The target is the GIY-YIG domain of UvrABC system protein C from Methanococcoides burtonii.

Target sequence: ELPGVYLMKDISDNIIYIGKAKSLKKRVSQYFQSSKNHSSKTRAMVRKIADVDYIVTESEVAALILEANLVKKNRPHYNI

Starting binder, a nanobody numbered sequentially along its chain: DVQLQASGGGSVQAGGSLRLSCVASQNVLNILVVGWYRQVPGSQRERVALIKGDRIAYAGSVEGRFTISRDNAKNSIYLQMNNLKPEDSAVYYCRALSEHAYWGQGTQVTVSS

Every structure and change in binding described here is a computed prediction, not a measurement.

Is L32A+K52T+L97I harmful or helpful to the complex with the target?

Prediction: Very harmful. In the starting binder, Leu32 (CDR1) and Leu97 (CDR3) both rest on target Phe32, while Lys52 (CDR2) hydrogen-bonds to the backbone of target Arg47 and Ile49. The variant finds no reliable binding position. Alanine and threonine may be too short for these roles, but no single edit can be blamed.

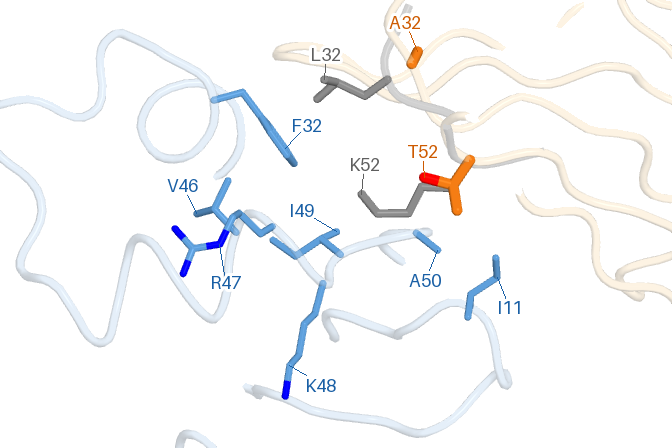
K52T and L32A overlaid on the earlier pose near target Phe32, Arg47 and Ile49, with old side chains gray, new ones orange and target residues blue. These views use one predicted model apiece and draw its polar contacts as dashes; only those that persist from model to model count as bonds in the text.

Is L32Y+V33A+R95I worth making?

Prediction: Probably not; binding falls sharply, with no convincing pose. The binder's Val33 (CDR1) sits against target Ala50, and its Arg95 (CDR3) makes a salt bridge to target Asp51 and a hydrogen bond to the Val52 backbone. Isoleucine can make neither bond, a plausible cost, although both CDR1 edits come with it.

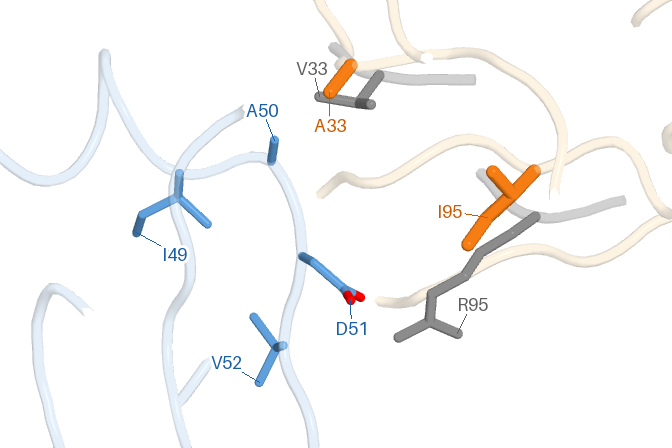
R95I and V33A beside target Ile49, Ala50, Asp51 and Val52.

A colleague asks whether H100F binds more poorly or more strongly than the running best. What do we say?

Prediction: Much more poorly. The binder's His100, in CDR3, lies against Lys25 on a target helix. With phenylalanine as the only change, the complex cannot be modelled with confidence, and that one contact does not explain why.

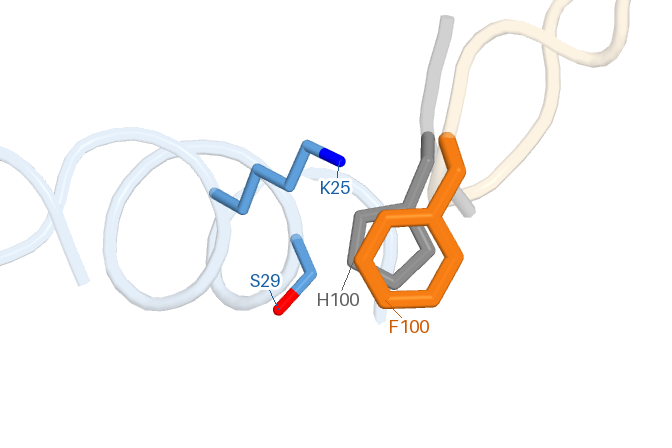
H100F near target Lys25 and Ser29.

Should K52Y+R95D+S98F be considered an upgrade or a downgrade?

Prediction: A large downgrade, with no dependable pose. The binder loses the Lys52 amine that bonds to the target backbone, and Ser98 (CDR3), which only grazes target Phe32, becomes bulky. Aspartate at 95 would also face target Asp51, so repulsion may contribute.

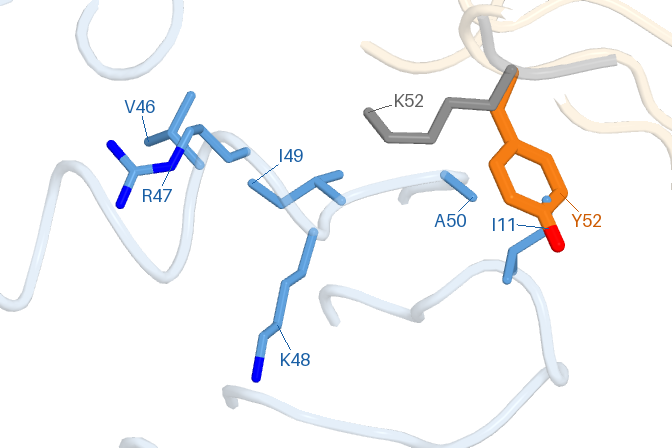
K52Y overlaid on the earlier pose near target Arg47, Lys48 and Ile49.

What's the binding verdict on L50F+K52A+R95S?

Prediction: Strongly unfavorable, and no clear binding mode emerges. The binder's Leu50 (CDR2), which just brushes target Ala50, grows into a ring, while Lys52 and Arg95 both shrink. Losing two long, positive hydrogen-bond donors together is a likely explanation.

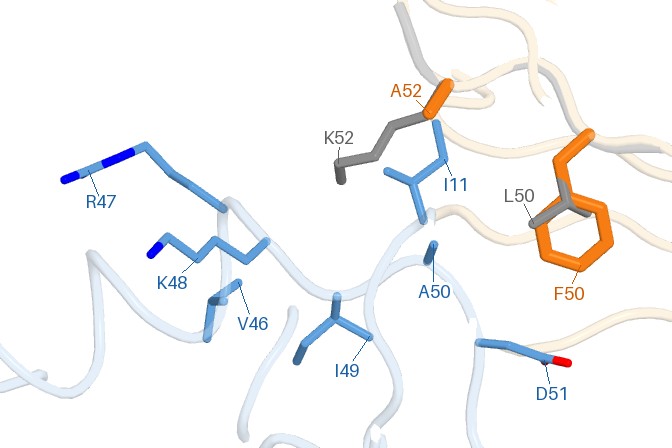
K52A and L50F overlaid on the earlier pose near target Ile11, Arg47, Ile49 and Ala50.

Does R95P+L97M+S98G enhance binding to the target?

Prediction: No, it greatly reduces binding and leaves the pose uncertain. Proline cannot replace the salt bridge from binder Arg95 to target Asp51, and methionine alters the side chain covering target Phe32 and Ala50. Proline and glycine may also reshape CDR3.

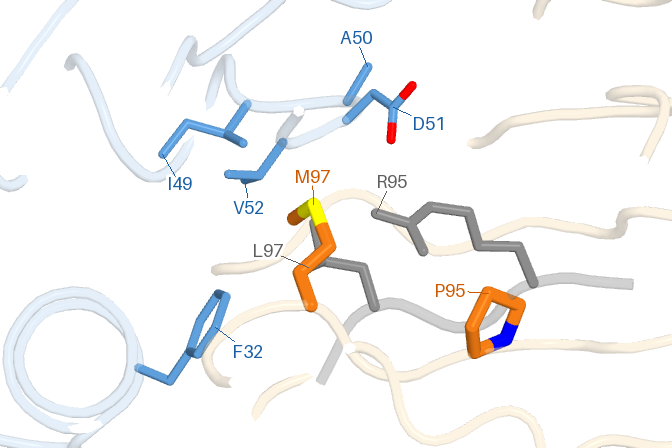
L97M and R95P beside target Phe32, Ala50, Asp51 and Val52.

Is R55N harmful or helpful to the complex?

Prediction: Neither; roughly neutral. The binder's Arg55, in CDR2, leans on Ile11 in a target loop, whereas asparagine keeps no lasting contact. That contact seems dispensable, and the starting design remains the running best.

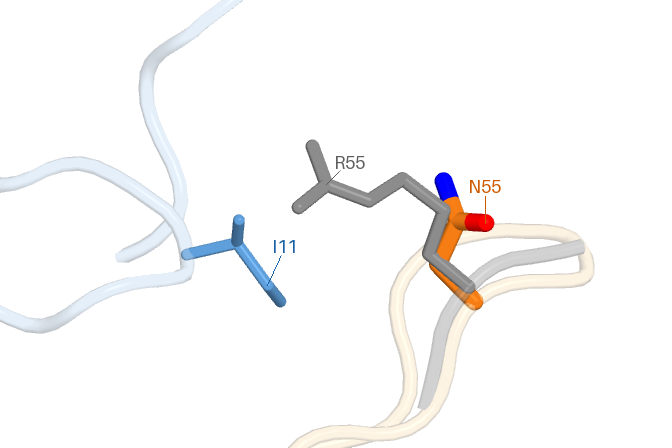
R55N next to target Ile11.

How about V34I+E99D+H100F for the binder: worth it?

Prediction: Probably, yes. Binding gains, and this variant becomes the running best. Where histidine met only target Lys25, the binder's Phe100 nestles against Leu24, Lys25, Val28 and Tyr54, a largely hydrophobic patch that suits an aromatic ring. Binder Asp1 gains a salt bridge to target Lys25, while binder Leu97 loses contact with target Ala50.

Since H100F alone is predicted to do badly, the ring evidently needs one or both companion edits. The contacts do not say which: the binder's Ile34 (CDR1), like the valine before it, has no stable target contact, and its Asp99 (CDR3), like the glutamate, only skims the helix.

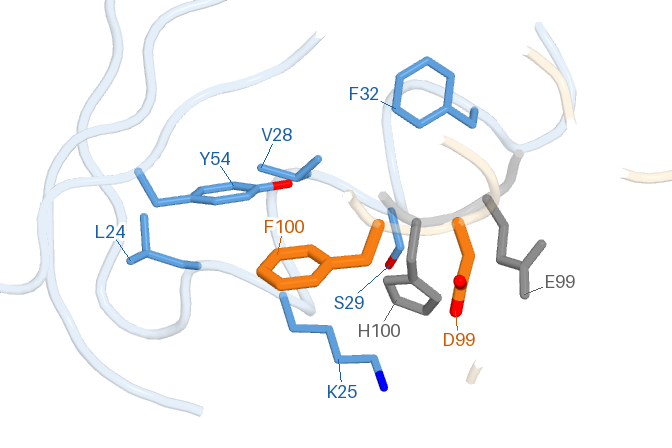
H100F and E99D among target Leu24, Lys25, Val28, Ser29, Phe32 and Tyr54.

Our colleague wonders about F100D: is it weaker or stronger than the running best?

Prediction: Weaker. The binder's Asp100 hydrogen-bonds to target Tyr54 but gives up the ring's packing against Leu24, Lys25, Val28 and Tyr54. One polar bond apparently cannot make up for uncovering this patch.

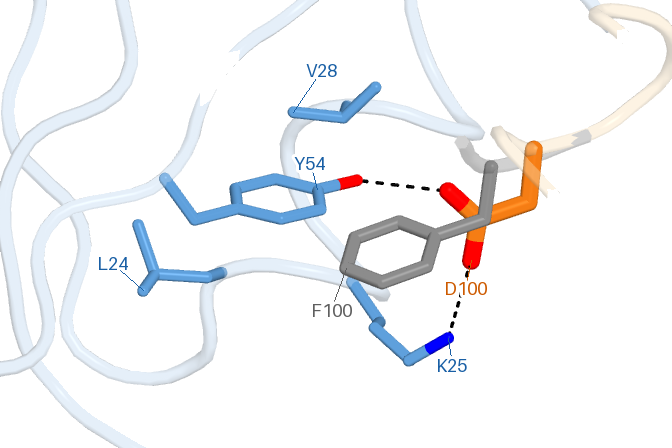
F100D facing target Leu24, Lys25, Val28 and Tyr54.

Would L32S count as a step up or a step down?

Prediction: A step down. The binder's Leu32 packs against target Phe32, and the small, polar serine makes no persistent contact. A salt bridge that the running best forms between binder Arg95 and target Asp53 also disappears. Leucine probably both covers the ring and steadies the wider interface.

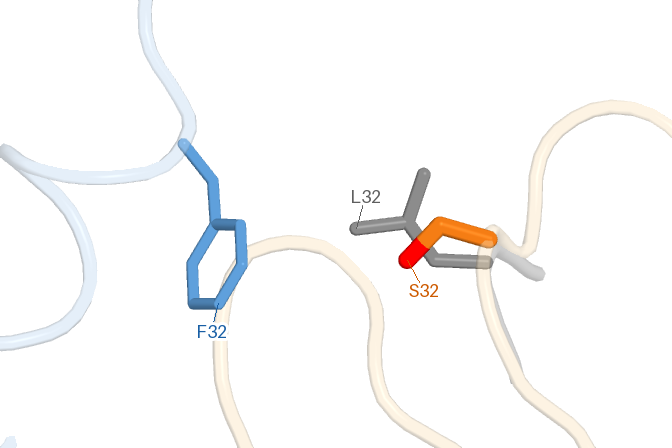
L32S beside target Phe32.

What's the verdict on V28I?

Prediction: Indifferent: no real change in binding. Neither valine nor isoleucine at this CDR1 position of the binder holds a contact with the target, so the extra carbon presumably has nothing to act on. The edit is not kept.

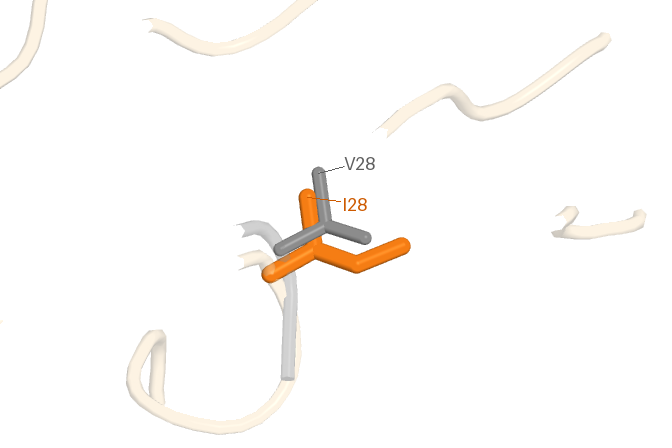
V28I, with no target residue close enough to be drawn.

Does L32M+K52L+Y102N enhance binding?

Prediction: No, it reduces binding, and the binder settles in a different pose. Its Met32 touches target Ser29 and Gln33 as well as Phe32, and its Leu52 lies against target Phe32, Ile49 and Ala50. However, the lysine's backbone hydrogen bonds are gone, as is the faint contact of binder Tyr102 (CDR3) with target Lys25. The new packing seems a poor exchange, though the edits cannot be separated.

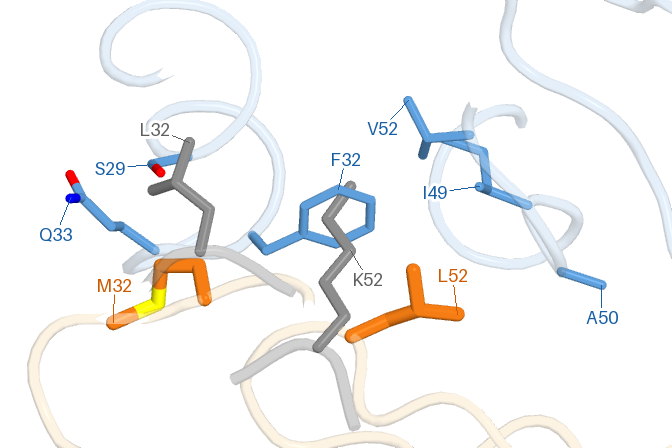
K52L and L32M near target Ser29, Phe32, Gln33, Ile49 and Ala50, with the old binder overlaid on the new pose.

Does L32Y+R55G+L97D harm or help the complex?

Prediction: It harms it severely, leaving no trustworthy pose. The binder's Arg55 has no regular contact in the running best, so suspicion falls on the two leucines against target Phe32. Tyrosine may crowd that ring, and aspartate would put a charge on a nonpolar surface.

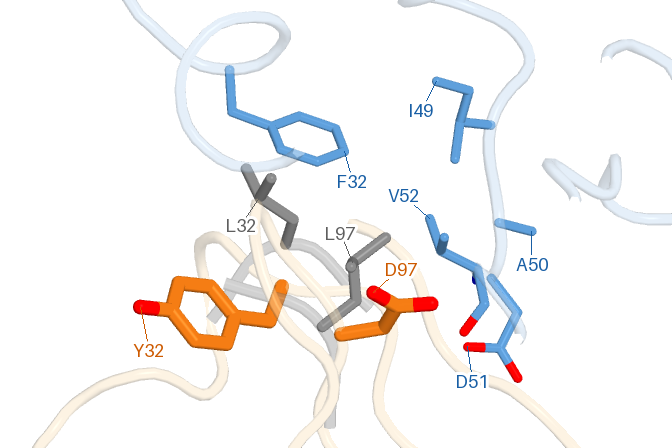
L97D and L32Y overlaid on the earlier pose near target Phe32, Ile49 and Ala50.

Is V33A worth making?

Prediction: Probably, yes. Binding improves, and this variant becomes the running best. The binder's Ala33 still touches target Ala50, as valine did. Around it, binder Leu50 now packs against target Ile11 and Ala50, and binder Lys52 against target Lys48. The smaller side chain may let CDR2 sit closer. This also suggests that the predicted loss with L32Y+V33A+R95I came from the other edits, although the background differs.

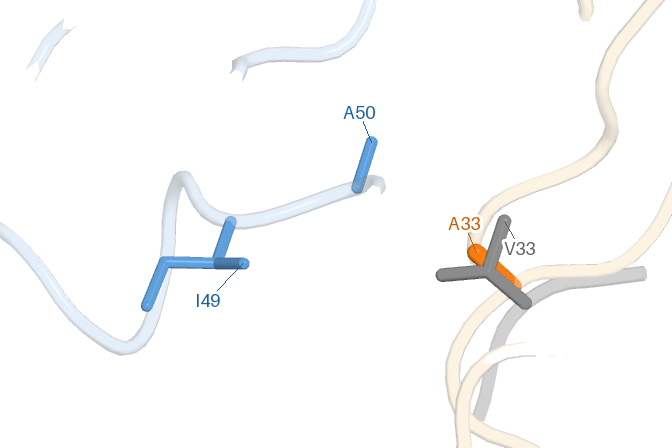
V33A beside target Ile49 and Ala50.

Our colleague would value an opinion on R95K+L97F+F100L: does it bind more poorly or more strongly?

Prediction: Far more poorly. The binder's Lys95 keeps the arginine's bonds to target Asp51, Val52 and Asp53, and its Phe97 extends the leucine's packing to target Asp51 and Val52. But its Leu100 retains only target Lys25, losing Val28 and Tyr54. The salt bridge from binder Asp1 also goes, along with binder Lys52's packing on target Lys48 and Ile49. Both the lost ring at 100 and crowding at 97 could contribute.

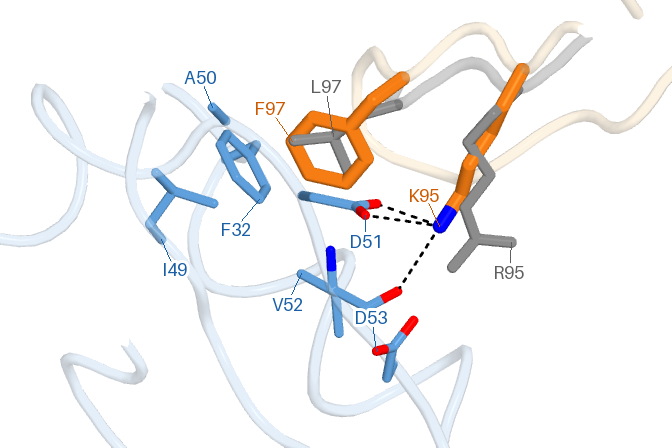
L97F and R95K against target Phe32, Ile49, Ala50, Asp51, Val52 and Asp53.

Should R55E+S98F+F100Y be considered an upgrade or a downgrade?

Prediction: A downgrade. The binder's Glu55 meets target Ile11 as arginine does, its Phe98 grazes target Phe32 as serine does, and its Tyr100 keeps the ring's contacts with target Lys25, Val28 and Tyr54. These unchanged contacts leave the loss unexplained.

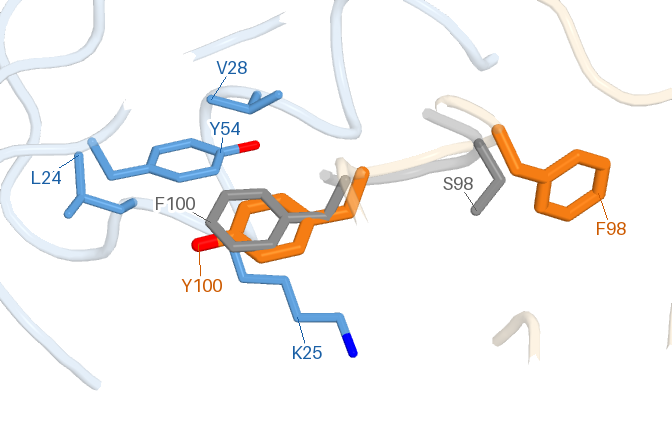
F100Y and S98F near target Leu24, Lys25, Val28 and Tyr54.

The best design overall carries V33A+V34I+E99D+H100F. It is predicted to bind far better than the start, with moderate confidence in the modelled interface.

Final sequence: DVQLQASGGGSVQAGGSLRLSCVASQNVLNILAIGWYRQVPGSQRERVALIKGDRIAYAGSVEGRFTISRDNAKNSIYLQMNNLKPEDSAVYYCRALSDFAYWGQGTQVTVSS

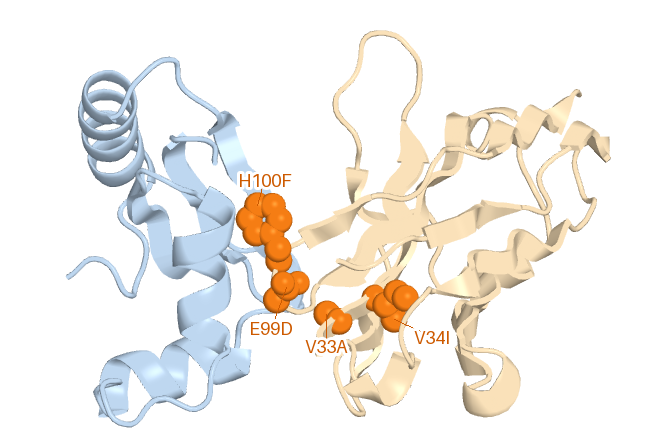
The whole final complex, with the target pale blue, the binder pale orange and side chains that differ from the start as orange spheres.

So what does this target want from a binder? The predictions favor hydrophobic cover for its helical face: leucines at binder positions 32 and 97 against target Phe32, and phenylalanine at 100 against target Lys25, Val28 and Tyr54, provided Ile34 and Asp99, untested separately, come with it. Opposite target Ala50, they favor a small side chain at 33.

Along the target's strand and the residues just before it, they favor keeping long, positive donors: binder Arg95 for target Asp51, Asp53 and the Val52 backbone, and binder Lys52 for the backbone of target Arg47 and Ile49. These two were only changed alongside other edits, so their importance is inferred. The model also shows binder Tyr37 bonding to target Asp51, binder Arg47 pairing with target Asp13, and binder Asp1 pairing with target Lys25, none of them tested by an edit.

Binder positions 28 and 55 tolerate the single edits tried. The predictions argue against small polar residues at 32 or 100, against stripping the charge from 52 or 95, and against assuming that a side chain with more contacts means a better design.